# Substitutions in a nanobody directed at a Shewanella histidine kinase

The target, a Shewanella histidine kinase or one domain of it: MDKAKILVIDDDPVCTGVLLAILGDDYEVASANSGSGAIEVLTAMRPNLILLDITMPNINGYQVIKHLKSDNSTATIPVIVISSLVEESDKEFALKLGADDYLTKPIQPNAIQAMLDQYLAA

The starting nanobody, numbered sequentially and not by an antibody scheme: QWQLVESGGGLVQAGGSLRLSCTASGFTVSDPLMGWYRQTAGNEREWVAFIFSDGDTEYADSVKGRFTISRDNAKNTVYLQMNSLKPEDTAVYYCAAIDLAKGTRSWGQGTPVTVSS

A model of the two together, with the target as the first chain:
């Protein structure tokens, strides 16, 4: 069976390295380190799920969410936000903009696996 | 060090207006995501309005059409114009600056707003 494809959008190589270590045995993991890089990857492949870090220095991750959800080619792909902003209002704001769910840093392996099981169950 | 000082809160009759100000020091208000939150007793803080670095804005549904967030770069100040106030708008209002690069948030001290019926 083909592995599910996960796109990680994060400009921090430590975070992408942690995610690859957690997910790389069970999933096909691709990464992009900028919003424009992510759009470029999406023209070449269609992931089953996107992990998006909204806390990137030169990328407004909230506007990336809005872009992905306004484009019919990407609007149905689940977008899970990863963020160091831990209050419930931070999750509520991301969801208003179109995110499907929200994980807080530091990344807990069980939490991200449970999230993937939920959104990739087909 | 990022610092935020709110002012402009007070007691107002329902249907009235207030303008909250948030003056920043240690950074330029156009750089981070700036916003207003509010908190009622016994509840978690809720977001009210945000203004992005490019000037785009977002509002909570409960205030949309009544509140306006704006920014004056020359005064390094963000405003919340609150019109058609309702008793349910009673809360302590907090200015916040979100440093997206660091994933951190700085808060002001809060300014109380009471809307009487």
């Amino acid at each position: 069976m083909d592995k599910a494809k996960i796109l990680v959008i994060d400009d921090d190589p430590v975070c992408t390295g942690v995610l690859l270590a957690i997910l790389g045995d069970d999933y096909e993991v691709a990464s992009a380190n900028s919003g424009s890089g992510a759009i470029e990857v999406l023209t070449a492949m269609r992931p089953n799920l996107i992990l998006l870090d909204i806390t990137m220095p030169n990328i407004n991750g909230y506007q990336v969410i809005k872009h992905l959800k306004s484009d019919n080619s990407t609007a149905t792909i689940p977008v899970i936000v990863i963020s160091s902003l831990v209050e419930e209002s931070d999750k509520e704001f991301a969801l208003k903009l179109g995110a499907d769910d929200y994980l807080t840093k530091p990344i807990q392996p069980n939490a991200i696996q449970a999230m993937l099981d939920q959104y990739l169950a087909a | 060090q990022w610092q935020l000082v709110e002012s402009g809160g007070g007691l107002v009759q329902a249907g009235g207006s207030l303008r909250l100000s948030c003056t920043a020091s240690g950074f330029t208000v156009s750089d981070p995501l700036m916003g207003w939150y509010r908190q009622t007793a016994g509840n978690e803080r809720e977001w009210v309005a945000f203004i992005f670095s490019d000037g785009d804005t977002e509002y909570a549904d409960s205030v949309k059409g009544r509140f306006t967030i704006s920014r004056d770069n020359a005064k390094n100040t963000v405003y919340l114009q609150m019109n058609s106030l309702k008793p349910e708008d009673t809360a302590v209002y907090y200015c916040a600056a979100i440093d997206l690069a660091k994933g951190t948030r700085s808060w002001g001290q809060g300014t109380p707003v009471t809307v009487s019926s």

Every structure and outcome described here was predicted by computation, and none was measured.

Step 1. Predicted binding improved after G103H, in CDR3. The glycine had only grazed the target. Histidine hydrogen-bonded to target D11 and T55, including the T55 backbone, and packed against T55, while its own backbone bonded to target S84. These gains apparently outweighed losses elsewhere in the loop, among them a backbone hydrogen bond from binder L100 to target M56. The variant became the incumbent.

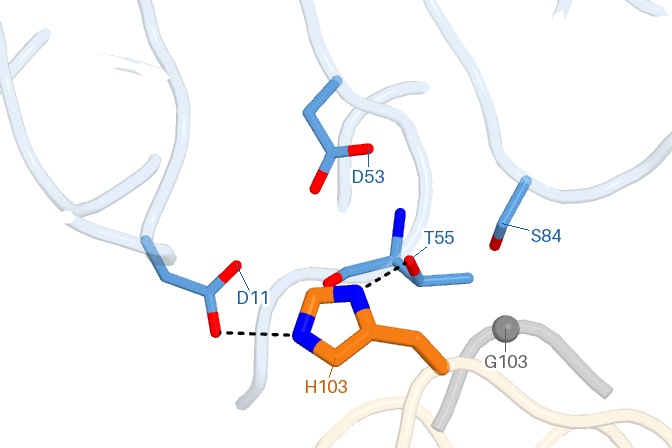
G103H, with the old side chain in gray, the new one in orange, and target D11, D53, T55 and S84 in blue. In every panel, a dashed line is a polar contact in that particular model; a bond that most other predictions lack is treated as absent in the text.

Step 2. L33M, in CDR1, probably bound more loosely than the incumbent, according to the prediction. Leucine had rested against target Y62. The methionine variant could not be placed reliably on the target, so its contacts offered no explanation, and leucine stayed.

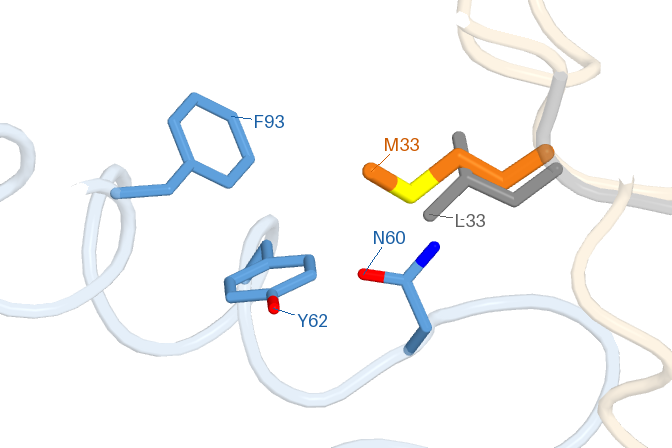
L33M beside target N60, Y62 and F93.

Step 3. The model suggested that H103T greatly loosened binding. Histidine had reached target D11 and T55, whereas the threonine variant had no dependable pose. Threonine can also form hydrogen bonds, but may have been too short to make them here. It was discarded.

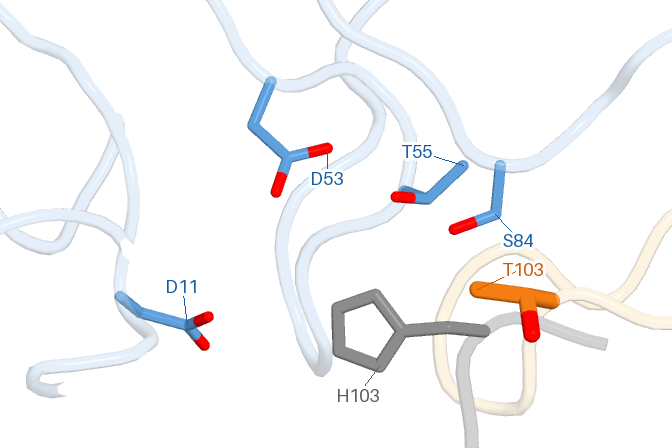
H103T with target D11, D53, T55 and S84.

Step 4. Computed binding worsened with Y59N, in CDR2. Tyrosine and asparagine alike only brushed target K96, and binder I98 regained packing against target L85. The contacts did not account for the decline, and tyrosine was retained.

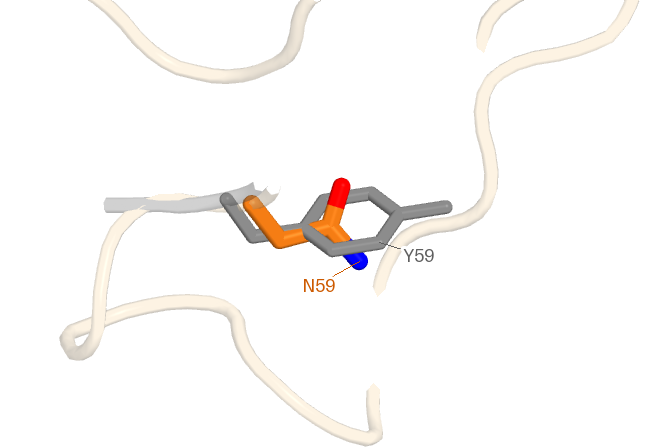
Y59N, with no target residue near enough to draw.

Step 5. In the D56K variant, the predicted interaction was weakened. This CDR2 aspartate had formed a salt bridge with target K66. No trustworthy pose emerged with lysine, but reversing the charge plausibly turned attraction into repulsion. The incumbent stood.

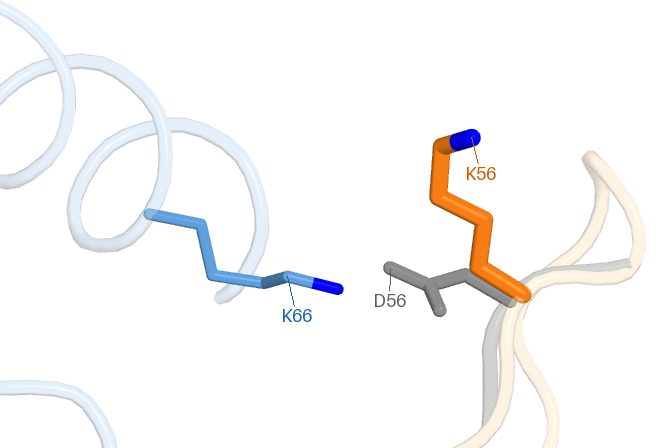
D56K and target K66.

Step 6. F52P seemed to hurt modeled binding severely and was rejected. The CDR2 phenylalanine had lain against target Y62, Q63 and F93, and with proline the binder's placement became uncertain. Proline offers no comparable flat surface and may also have distorted the loop.

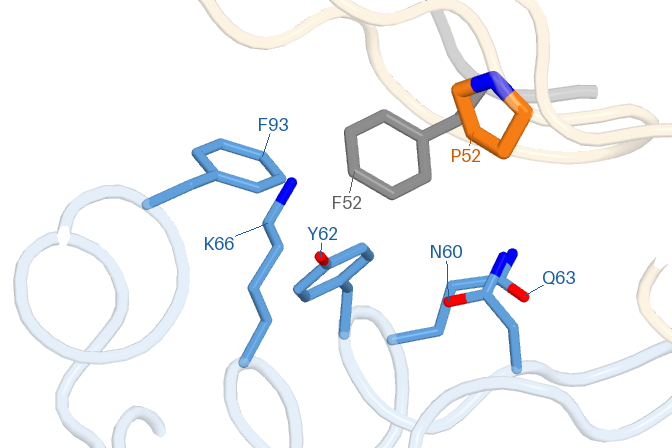
F52P among target N60, Y62, Q63, K66 and F93.

Step 7. Predicted binding deteriorated sharply after F50S, also in CDR2. Phenylalanine had packed against the ring of target F93, and a small polar serine presumably could not replace that hydrophobic contact. The variant gave no well-defined complex and was dropped.

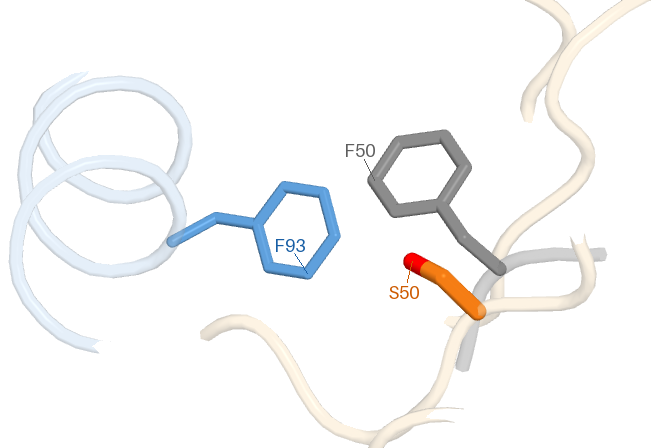
F50S and target F93.

Step 8. E58T was flagged as probably binding far more loosely than the incumbent. The CDR2 glutamate had paired with target K66 while packing against target F93 and L97. Threonine, for which no reliable pose was found, likely lacked both the charge and the reach for this double role. Glutamate stayed.

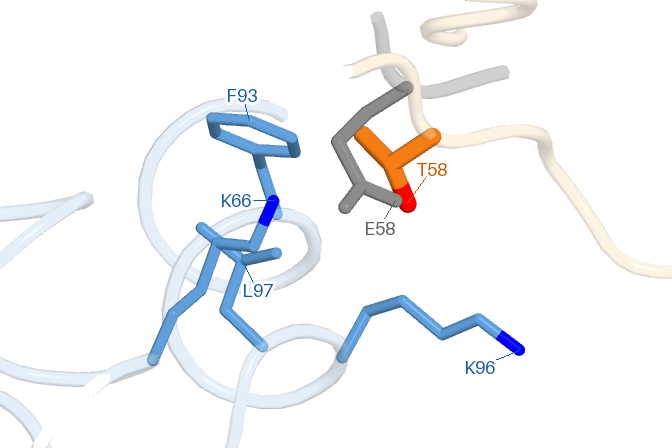
E58T with target K66, F93, K96 and L97.

Step 9. The model indicated that H103R loosened binding substantially. Arginine might seem suited to a site containing acidic target D11, yet histidine's hydrogen bonds gave way to an unresolved pose. Size and geometry perhaps mattered more than positive charge, and histidine was kept.

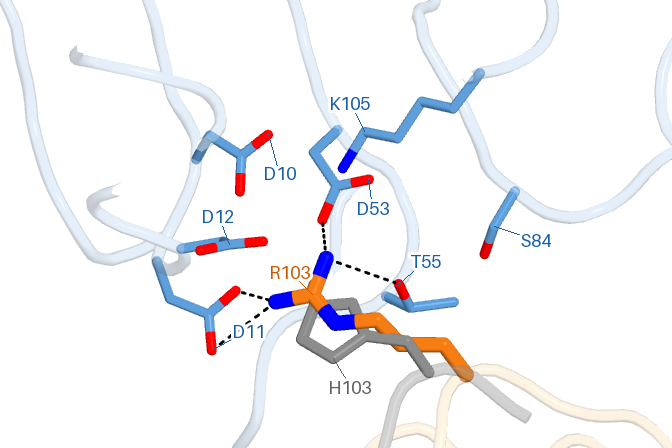
H103R near target D10, D11, D12, D53, T55 and S84.

Step 10. Expected binding became much worse with F52L. Leucine is hydrophobic too, but the variant had no settled pose in place of phenylalanine's packing against target Y62, Q63 and F93. Together with the proline result, this pointed to a need for the broad aromatic ring. The incumbent was unchanged.

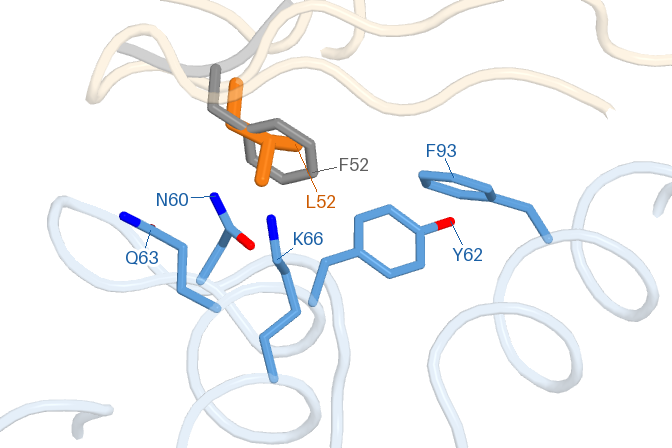
F52L beside target N60, Y62, Q63, K66 and F93.

Step 11. In the R105F variant, the computed interaction was greatly weakened. The CDR3 arginine had made a salt bridge with target D90, which phenylalanine cannot form. That loss was the likely cause, although the new complex was too uncertain to inspect. Arginine remained.

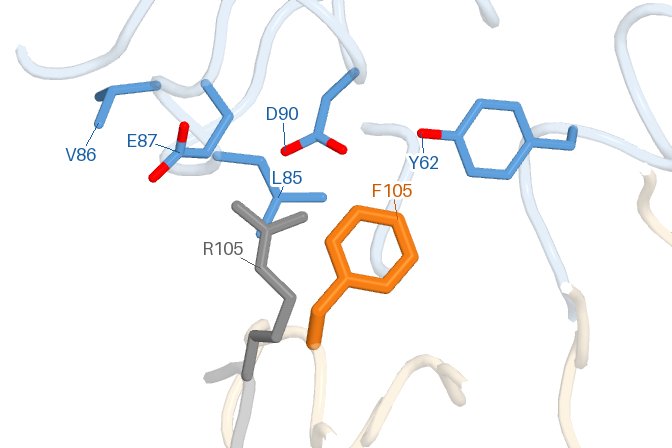
R105F with target Y62, L85, V86, E87 and D90.

Step 12. H103L appeared to damage predicted binding badly and was set aside. Leucine approaches histidine in size, but its side chain cannot hydrogen-bond to target D11 or T55, and no credible pose resulted. Bulk alone was apparently insufficient.

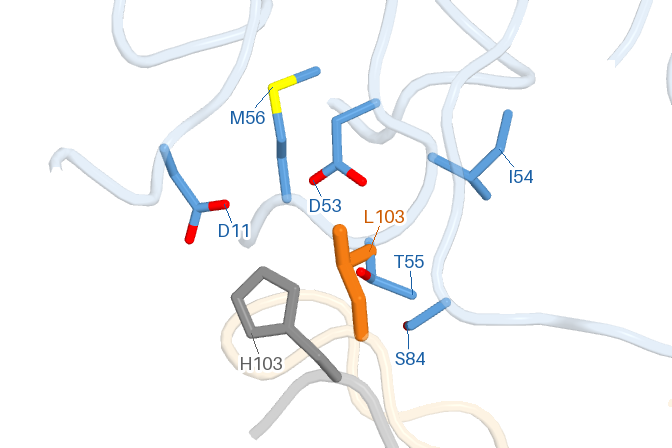
H103L laid onto the earlier design's pose, with target D11, D53, T55 and S84.

Step 13. Modeled binding improved after L100P, in CDR3. Leucine had packed against target T55 and N60, whereas proline lay against target M56 and P57. Binder W47 gained a backbone hydrogen bond to target S89, binder S53 bonded to target Q63, and binder I98 met target T55. Binder H103 gave up its bonds to target D11 and the T55 backbone, along with its packing against T55. Proline restricts the backbone and may have held the loop in a shape that seated the whole binder better. G103H/L100P became the incumbent.

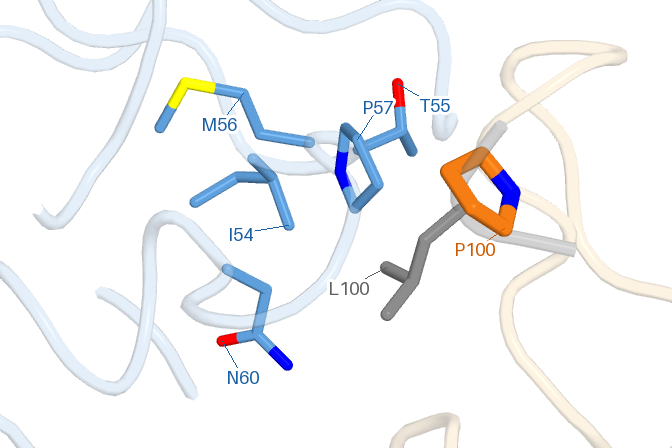
L100P with target I54, T55, M56, P57 and N60.

Step 14. The reversion H103G was predicted to bind far more loosely than the incumbent. Histidine had still bonded to target T55 and, through its backbone, to target S84, while glycine left the complex poorly defined. The histidine thus seemed important even without its bond to target D11, and it stayed.

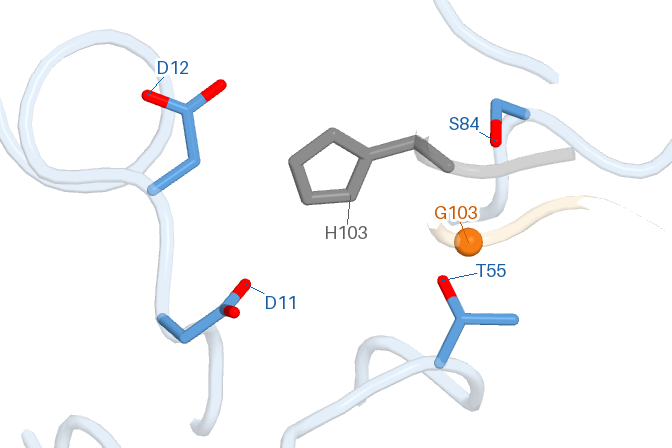
H103G near target D11, D12, T55 and S84.

Step 15. The modeled complex suggested that T57L, in CDR2, tightened binding. Neither threonine nor leucine touched the target consistently, so the contacts left the gain unexplained. An indirect effect on the flanking binder residues D56 and E58 was one possibility. G103H/L100P/T57L was carried forward.

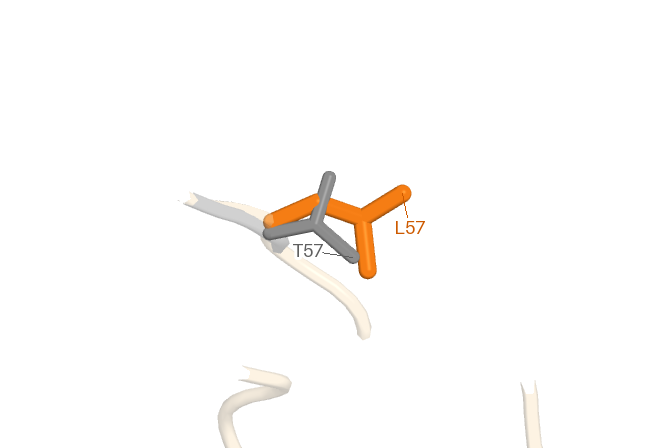
T57L, with no target residue within drawing distance.

Step 16. Predicted binding improved with L33M, which joined the incumbent. Methionine packed against target Y62 as leucine had, and binder S53 gained a hydrogen bond to the backbone of target N58. The same substitution had been unfavorable in step 2, so its value appeared to depend on L100P, T57L or both.

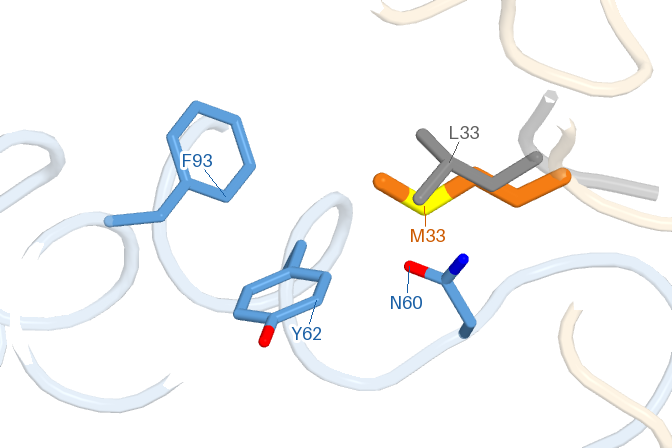
L33M with target N60, Y62 and F93.

Step 17. In the F52M variant, the predicted interaction was much weakened. Methionine kept contact with target F93 but lost phenylalanine's packing against target Y62 and Q63, and binder W107 no longer rested on target E87. A flexible chain apparently could not span the patch that the ring had covered. Phenylalanine was retained.

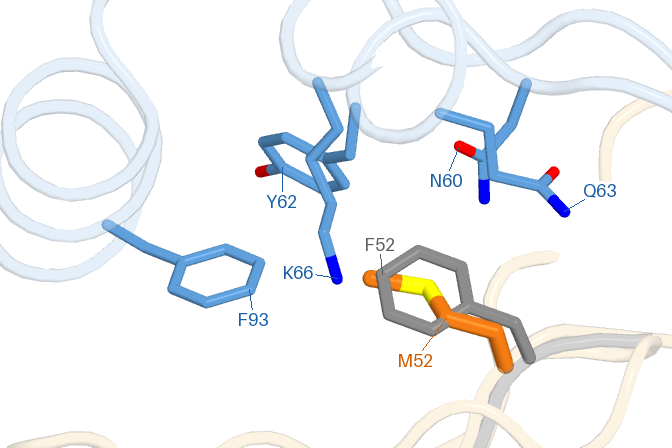
F52M among target N60, Y62, Q63, K66 and F93.

Step 18. H103G, applied to the current incumbent, again seemed to hurt computed binding severely. Glycine preserved the backbone bond to target S84 but lost the bond to target T55. Framework contacts also disappeared, from binder Y37, W47 and W107 to target D90, S89 and E87, respectively. Histidine may therefore have helped to position the wider interface, and the incumbent stood.

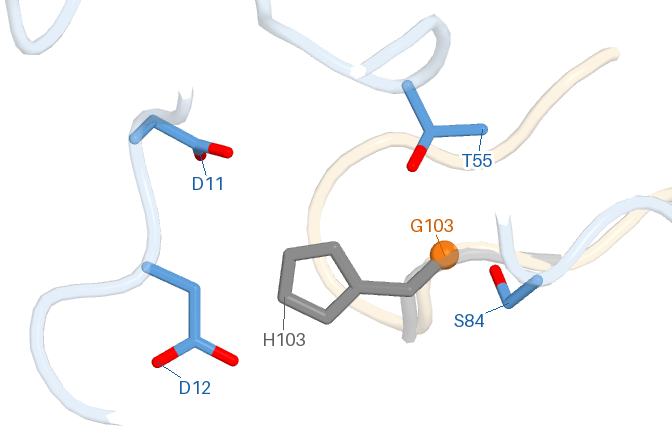
H103G beside target D11, D12, T55 and S84.

The best design overall was L33M/T57L/L100P/G103H, which was predicted to bind far better than the starting nanobody and had a confidently modeled interface.

Its sequence: QWQLVESGGGLVQAGGSLRLSCTASGFTVSDPMMGWYRQTAGNEREWVAFIFSDGDLEYADSVKGRFTISRDNAKNTVYLQMNSLKPEDTAVYYCAAIDPAKHTRSWGQGTPVTVSS

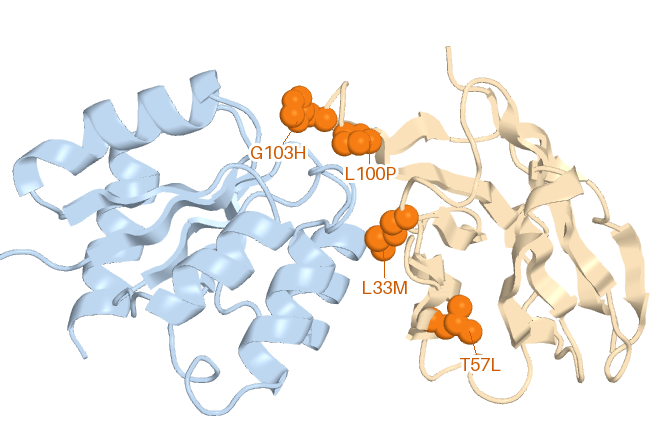
The whole final complex, with the target in pale blue, the binder in pale orange and the side chains of L33M/T57L/L100P/G103H as orange spheres.

The predictions favored a binder that covered the target's Y62 and F93 with aromatic and hydrophobic side chains and matched the nearby charges. Binder F50 and F52 supplied the rings, binder D56 and E58 offered carboxylates to target K66, and binder R105 paired with target D90. Framework residues also contributed in the final model, although no substitution tested them: binder W47 lay against target F93 and K96, and binder R45 and D61 formed salt bridges with target E87 and K96, respectively.

Against the target loop from T55 to P57, the predictions favored a hydrogen-bonding histidine at binder position 103 and a proline at 100. They also preferred leucine at binder position 57, for no evident reason, and methionine at 33 only once L100P and T57L were present. The binder changes they disfavored were glycine, threonine, arginine or leucine at 103, loss of the ring at 50 or 52, removal or reversal of the charges at 56, 58 and 105, and asparagine at 59.